Mutations in an antibody Fv against Bacillus subtilis YybR

The target is YybR, an uncharacterized HTH-type transcriptional regulator from Bacillus subtilis.

Target sequence: MSEKKNIYPNKEGCPVEFTLDVIGGKWKGILFYHMIDGKKRFNEFRRICPSITQRMLTLQLRELEADGIVHREVYHQVPPKVEYSLTEFGRTLEPIVLQMKEWGESNRDVLESYRSNGLVKDQQK

Starting Fv, with heavy (HC) and light (LC) chains each numbered sequentially: VH: EVQLVQSGAEVKKPGASVKVSCKASGYTDDLVIVHWVRQAPGQGLEWIGGILPPGSLTYYRRKFQGRVTMTADTSTSTVYMELSSLRSEDTAVYYCARSGSPKSPDTAGFAYWGQGTLVTVSS VL: DVQVTQSPSSLSASVGDRVTITCRSSQSFPLLSGNNFLSWYLHKPGKAPQLLIYDASTRASGVPDRFSGSGSGTDFTLTISSLQPEDFATYYCLQYYSLTYTFGQGTKVEIK

Modelled complex:
Amino acid sequence: MSEKKNIYPNKEGCPVEFTLDVIGGKWKGILFYHMIDGKKRFNEFRRICPSITQRMLTLQLRELEADGIVHREVYHQVPPKVEYSLTEFGRTLEPIVLQMKEWGESNRDVLESYRSNGLVKDQQK
Amino acid sequence: EVQLVQSGAEVKKPGASVKVSCKASGYTDDLVIVHWVRQAPGQGLEWIGGILPPGSLTYYRRKFQGRVTMTADTSTSTVYMELSSLRSEDTAVYYCARSGSPKSPDTAGFAYWGQGTLVTVSS
Amino acid sequence: DVQVTQSPSSLSASVGDRVTITCRSSQSFPLLSGNNFLSWYLHKPGKAPQLLIYDASTRASGVPDRFSGSGSGTDFTLTISSLQPEDFATYYCLQYYSLTYTFGQGTKVEIK
Repeated sequence: MSEKKNIYPNKEGCPVEFTLDVIGGKWKGILFYHMIDGKKRFNEFRRICPSITQRMLTLQLRELEADGIVHREVYHQVPPKVEYSLTEFGRTLEPIVLQMKEWGESNRDVLESYRSNGLVKDQQK
Repeated sequence: EVQLVQSGAEVKKPGASVKVSCKASGYTDDLVIVHWVRQAPGQGLEWIGGILPPGSLTYYRRKFQGRVTMTADTSTSTVYMELSSLRSEDTAVYYCARSGSPKSPDTAGFAYWGQGTLVTVSS
Repeated sequence: DVQVTQSPSSLSASVGDRVTITCRSSQSFPLLSGNNFLSWYLHKPGKAPQLLIYDASTRASGVPDRFSGSGSGTDFTLTISSLQPEDFATYYCLQYYSLTYTFGQGTKVEIK
């Protein structure tokens, strides 16, 4: 009764929204994708994504770690080495992220056409 | 220290089903995939599939799709593999296995193995 | 599906010999520039497989220094620098790709 903030009536939330809370946004999918083939260090992510700030990268990796998607390993040596990798739970998102990559590759030209002209061609192939 | 203990040997007729259990003891983490691997006589090791017990997310090798079902009982730390429509070529030792590190399991390999369960399919 | 081929299928060697086993994956998609999720196992009849190497080159706990792994991409190698009597066994590589695991067909190492 009291509060009018139930966007999903009853107890059913949107499962897609839950997934996007975990892997959504500009950076998390990109960072995840680049860990699929193995562990990475902080500066490797900076080279892969040169426009991400150090503060933002730290936040993104911490959130992925907090959600159980990423494991942060600290090697106590001089200087210290820190590596990031996907957990087994995190790996269950791999098919989703790979499908996002495949869609992007396959549909870049179509999307650019919409964005350049603001129109869709009348014919489909 | 994790130990994986499997159910005992089974003898089945063609067309039947078999359900093998794998119980973990020691430190366990429900976010760890349990894998099933078999070896038929004179053959190599063959990965069947795996299960991530929370939510029971499963994935199977295509060869077994439709004949294998993996389930989990997190309250007893036990996973199950059921193989249906058995044929004589399903005669094998069946193993469960998991990684050694629950926090970075994709780099640890299959460090823990059950003792194996012999399933014999004879007409 | 990914196919994984080991070479050789079998070999005979003497105690003290250097033994090299290779593992090659048919999957070469450039999406993943390195397939470093390869592990090596030792398997003796009547026993469960034993993990030797994971992440292509990292030795599992308790595994003797004579075992080493190397390689990346689609080509990987297990080396036993000085073969011991307890090393006769069948060796398997296991490769991960996209939530699927594929064993090589195995390499049987027989001690002369």

Every complex described here is a computed model, and every outcome is a prediction drawn from such models rather than a measurement.

Candidate 1. HC V32H + HC L57H + LC L31K + LC S33K puts histidines into CDR-H1 and CDR-H2 and lysines into CDR-L1. The starting design has no reliable placement on the target, so its contacts are unknown. The candidate ranks worse. Its placement is also uncertain, leaving no structural explanation.

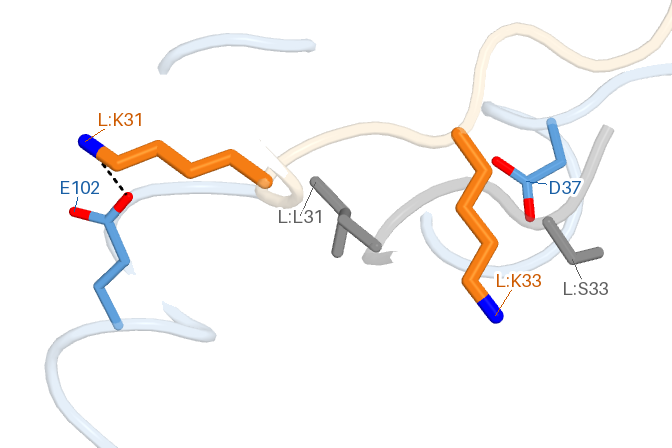
LC L31K + LC S33K near target D37 and E102, with the old binder overlaid on the new pose, old side chains gray, new ones orange and target residues blue. These views use one predicted model apiece and draw its polar contacts as dashes; the text counts only contacts that most of the models share.

Candidate 2. LC L32Y exchanges a CDR-L1 leucine of the starting design, with no known partner, for an aromatic residue. Predicted affinity is essentially unchanged, and the mutation is not kept. The tyrosine lies against target H34 and hydrogen-bonds to it, without evident benefit.

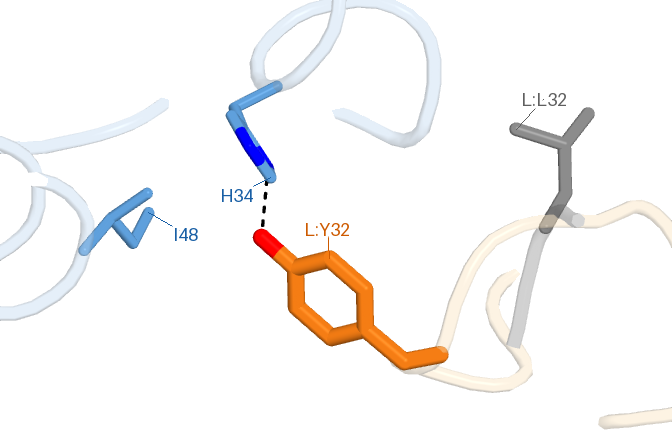
LC L32Y near target H34 and I48, with the old binder overlaid on the new pose.

Candidate 3. HC D106V + LC L32K + LC G34L + LC L99Y alters CDR-H3, CDR-L1 and CDR-L3, again at positions whose contacts are undefined. The result is a poorer predicted binder than the start. No dependable pose emerges, and no single mutation can be blamed.

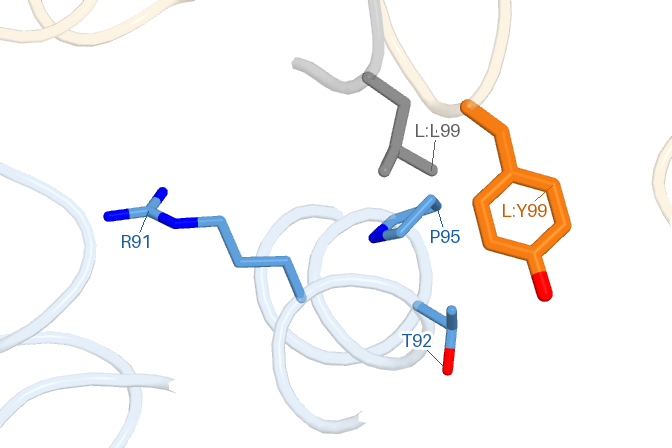
LC L99Y beside target R91, T92 and P95.

Candidate 4. HC P54A + HC A108L + LC L31S + LC L32S removes a CDR-H2 proline, enlarges a CDR-H3 alanine and makes CDR-L1 more polar. None of the old residues has an established contact. The candidate ranks about level with the start, which remains the running best. How it sits on the target is unresolved.

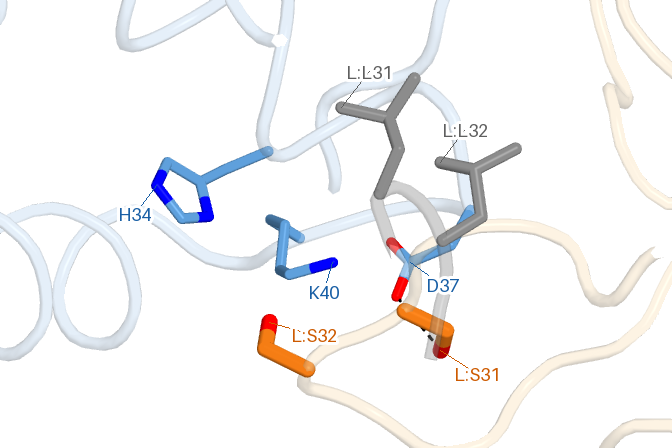
LC L31S + LC L32S near target H34, D37 and K40, with the old binder overlaid on the new pose.

Candidate 5. HC A108L alone replaces that same CDR-H3 alanine. Predicted affinity increases, and this becomes the running best. The leucine rests against target R91, probably covering the nonpolar stem of the arginine, which a methyl group reaches poorly. The other mutations of candidate 4 apparently offset this benefit.

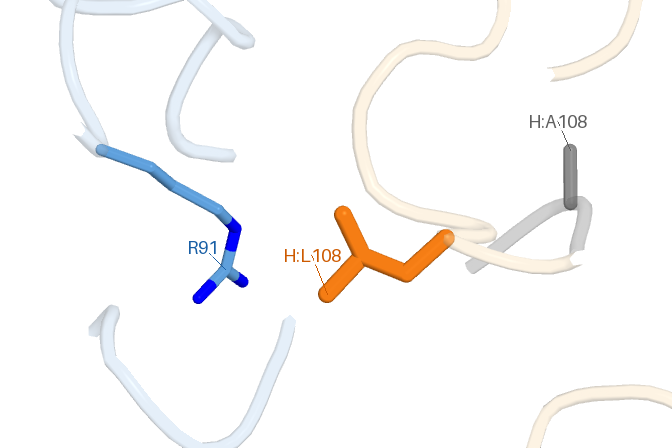
HC A108L beside target R91, with the old binder overlaid on the new pose.

Candidate 6. HC I33F changes a CDR-H1 residue whose backbone hydrogen-bonds to target E88. The ranking hardly moves, so the running best stands. Phenylalanine preserves the bond and adds contact with target E88 and T92, while HC L52 and HC L57 meet target E88 and F89, respectively. The broader contact is not enough by itself.

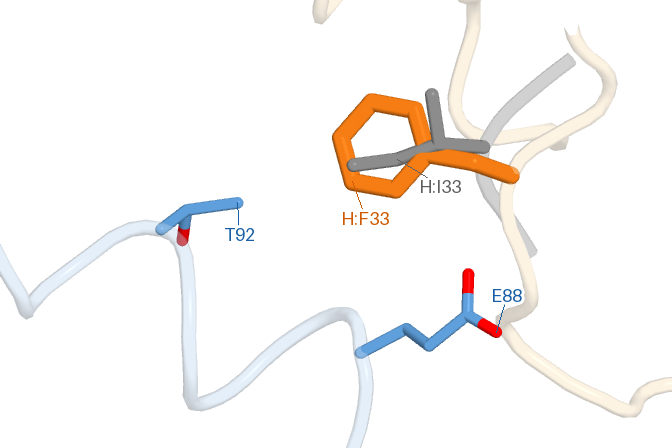
HC I33F beside target E88 and T92.

Candidate 7. HC K103Y replaces a CDR-H3 lysine whose backbone hydrogen-bonds to target H71. The candidate is neither a better nor a poorer predicted binder and is set aside. Tyrosine leans against H71 in place of that bond. HC S104 gains a hydrogen bond to target S85, but LC F37 leaves target R91, so gains and losses may cancel.

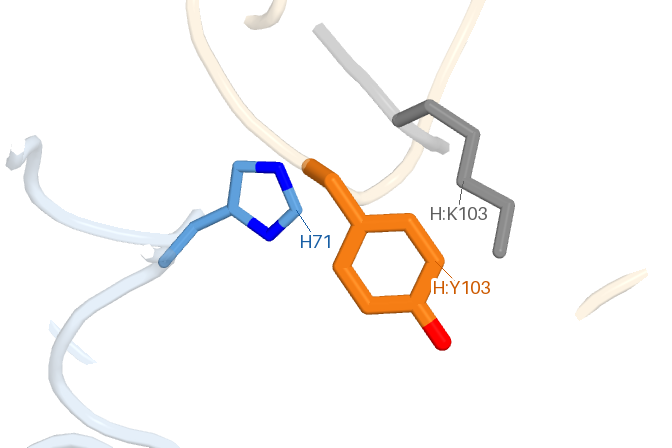
HC K103Y beside target H71.

Candidate 8. HC I33F + LC P30S + LC F37H + LC L99M spans both chains. Beforehand, HC I33 bonds to target E88, LC P30 grazes target Y33 and K101, LC F37 contacts target D37 and R91, and LC L99 covers target R91, T92 and P95. The combination ranks better, and all four mutations enter the running best. HC F33 behaves as in candidate 6, LC S30 has no lasting contact, and LC M99 keeps the leucine's partners. LC H37 stays against target D37 and hydrogen-bonds to the backbone of target I36. That bond, unavailable to a phenylalanine side chain, is a plausible contributor, although its effect is not isolated.

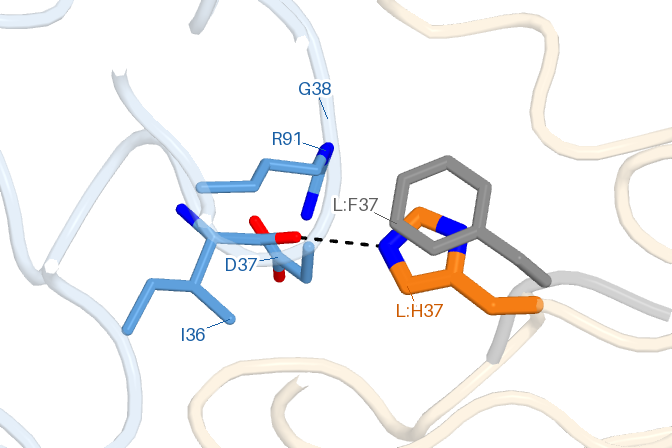
LC F37H among target I36, D37, G38 and R91.

Candidate 9. LC H37R replaces the histidine that bonds to the target I36 backbone and touches target D37. Predicted affinity decreases, and histidine stays. Arginine retains the bond but brings its positive charge close to target R91, a likely source of repulsion. LC L32 also loses contact with target H34.

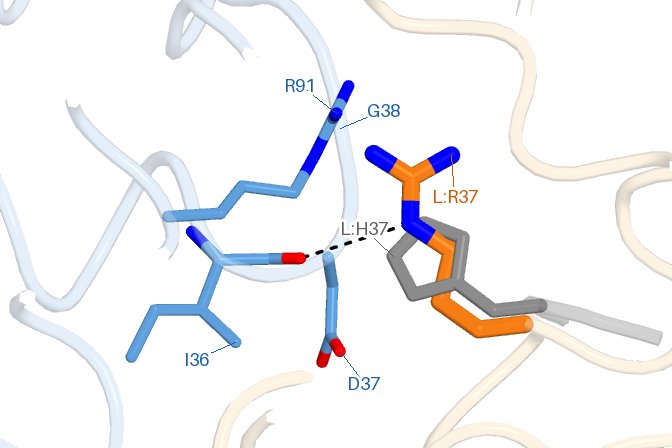
LC H37R among target I36, D37, G38 and R91.

Candidate 10. LC H37Y puts a neutral, larger ring at the same site by target I36 and D37. It ranks worse than the running best. Tyrosine hydrogen-bonds to target R91 and to the backbone of target I36, D37 and G38, so its own contacts do not explain the decline. LC L32 again parts from target H34, suggesting that longer side chains here displace CDR-L1.

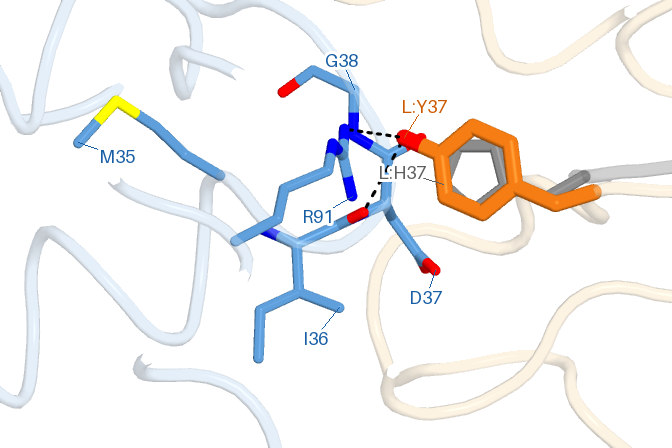
LC H37Y among target M35, I36, D37, G38 and R91.

Candidate 11. HC D106W replaces a CDR-H3 aspartate that hydrogen-bonds to the backbone of target K39. Predicted affinity holds roughly steady, and aspartate is retained. Tryptophan spreads over target K39, H71, E73 and S85, and LC L31 gains contacts too. The added surface may merely compensate for the lost polar interaction.

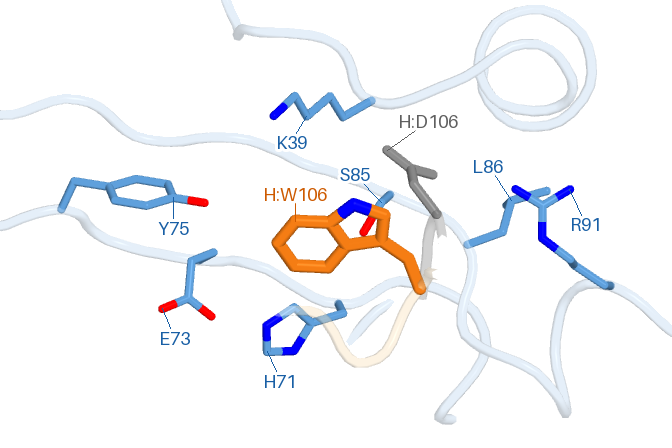
HC D106W with nearby target residues, including K39, H71, E73 and S85.

Candidate 12. In HC L31R + HC F33I + HC K103Y + LC F29L, the old HC L31 brushes target E88, HC F33 engages target E88 and T92, and HC K103 meets target H71. LC F29 has no consistent partner. This is a far poorer predicted binder, with no trustworthy pose, and it is dropped. The exchanges at HC 33 and HC 103 are each neutral alone in an earlier background, so the other mutations or the combination may be responsible.

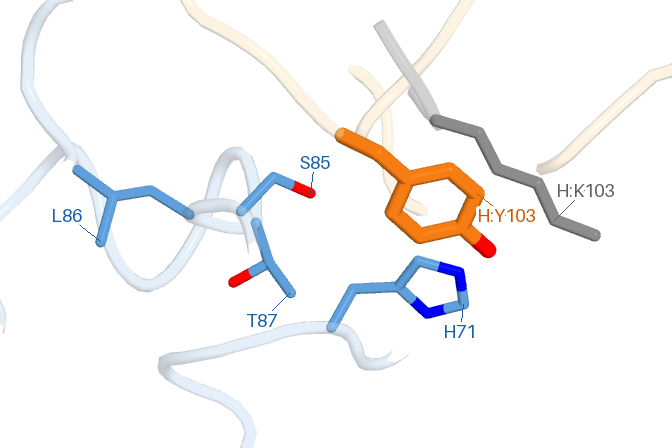
HC K103Y near target H71, S85, L86 and T87, with the old binder overlaid on the new pose.

Candidate 13. HC L108A shortens the leucine lying against target R91. The candidate ranks worse, so leucine remains. Alanine makes no persistent contact, and although HC S104 gains hydrogen bonds, HC L57 leaves target T92, LC L32 leaves target H34, and LC H37 loses its bond to target I36. Together with candidate 5, this suggests that the leucine helps seat both chains.

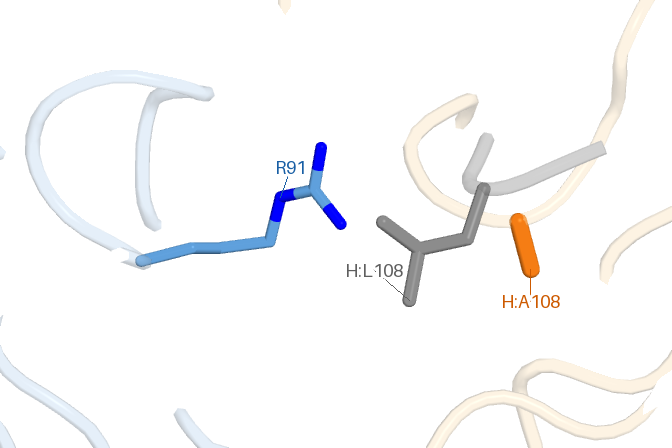
HC L108A beside target R91.

Candidate 14. HC F33R + HC S99N + LC L31W + LC L32M changes the HC residues that hydrogen-bond to target E88, along with LC leucines touching target Y33, H34 and I36. Predicted affinity decreases sharply, and the running best is unchanged. The binder can no longer be placed reliably. Disturbing both patches at once may be the cause, but the individual effects cannot be separated.

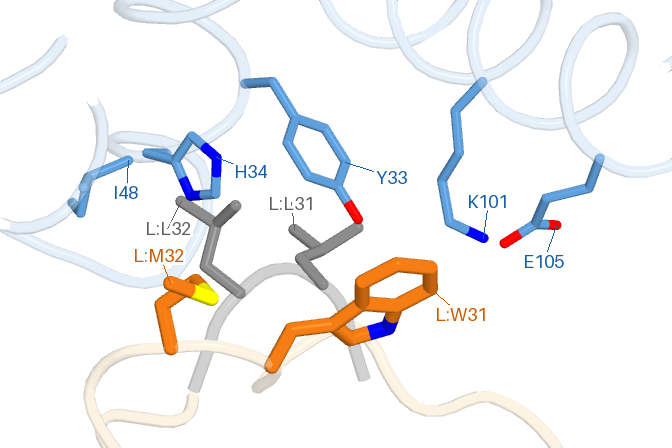
LC L31W + LC L32M near target Y33, H34, I48, K101 and E105, with the old binder overlaid on the new pose.

Candidate 15. LC L32T puts a smaller, polar residue in place of the leucine against target Y33 and H34. It ranks slightly better and becomes the running best. Threonine keeps both partners, its backbone hydrogen-bonds to target D37, and LC L31 now reaches target Y33. The compact side chain may let the loop settle a little closer.

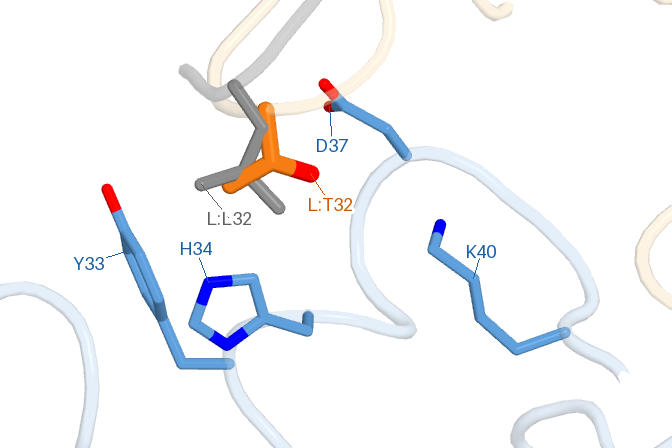
LC L32T among target Y33, H34, D37 and K40.

Candidate 16. HC S104G removes a CDR-H3 side chain that has no stable target contact. A poorer predicted binder results, and serine is kept. Glycine only skims target H71, L86 and T87, while HC D106 comes near the like-charged target E88. HC L52, HC Y59 and LC L31 lose their packing against target F89, T92 and D37, respectively. Greater backbone freedom may allow the loop to rearrange and shift the interface.

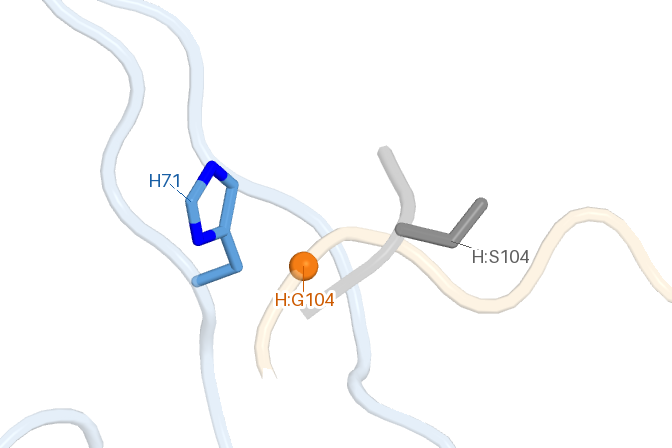
HC S104G beside target H71.

Candidate 17. LC S98R lengthens a CDR-L3 residue in glancing contact with target E94, P95 and L98. The candidate ranks far worse and is not kept. Arginine lies against target L98 and forms a salt bridge with target E102, yet HC Y59 leaves target T92 and LC L31 loses its packing with target Y33 and D37. Accommodating the long side chain probably costs more than the ion pair returns.

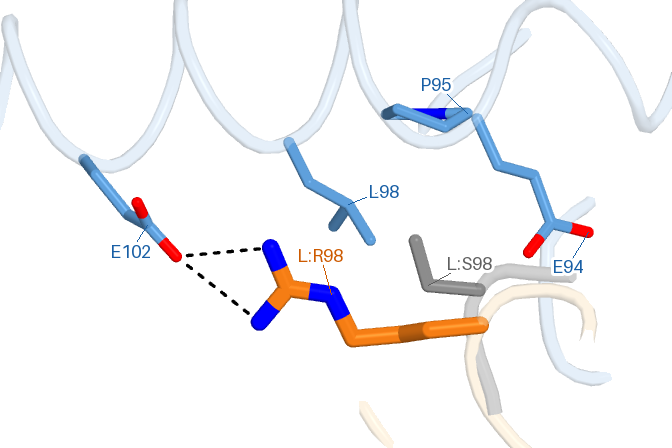
LC S98R among target E94, P95, L98 and E102.

The overall best is candidate 15, which carries HC I33F + HC A108L + LC P30S + LC L32T + LC F37H + LC L99M. It ranks far better than the start, and its interface is modeled with moderate confidence.

Final sequence: VH: EVQLVQSGAEVKKPGASVKVSCKASGYTDDLVFVHWVRQAPGQGLEWIGGILPPGSLTYYRRKFQGRVTMTADTSTSTVYMELSSLRSEDTAVYYCARSGSPKSPDTLGFAYWGQGTLVTVSS VL: DVQVTQSPSSLSASVGDRVTITCRSSQSFSLTSGNNHLSWYLHKPGKAPQLLIYDASTRASGVPDRFSGSGSGTDFTLTISSLQPEDFATYYCLQYYSMTYTFGQGTKVEIK

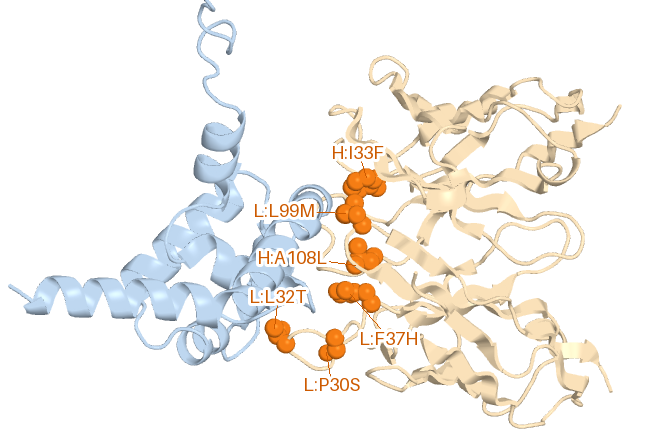
The whole final complex, with the target pale blue, the binder pale orange and side chains that differ from the start shown as orange spheres.

The predictions favor a binder that covers the target helix from E88 to L98 with nonpolar and aromatic side chains. Leucine at HC 108, against target R91, has the clearest support. HC F33, HC L52, HC L57, HC Y59, LC Y97 and LC M99 extend that surface, though their separate benefits are not established. In the final model, the helix's charges find polar partners: HC S99 hydrogen-bonds to target E88, LC Y96 hydrogen-bonds to target E94, and HC D106 forms a salt bridge with target R91. Tryptophan at HC 106, like tyrosine at HC 103, is tolerated alone without predicted gain.

Along target Y33 to D37, the models favor a close-fitting CDR-L1, with leucine at LC 31, histidine rather than arginine or tyrosine at LC 37, and, by a small margin, threonine over leucine at LC 32. They disfavor alanine at HC 108, glycine at HC 104 and especially arginine at LC 98. New hydrogen bonds or salt bridges tend not to raise predicted affinity when the packing around target Y33, H34 or T92 is lost in exchange.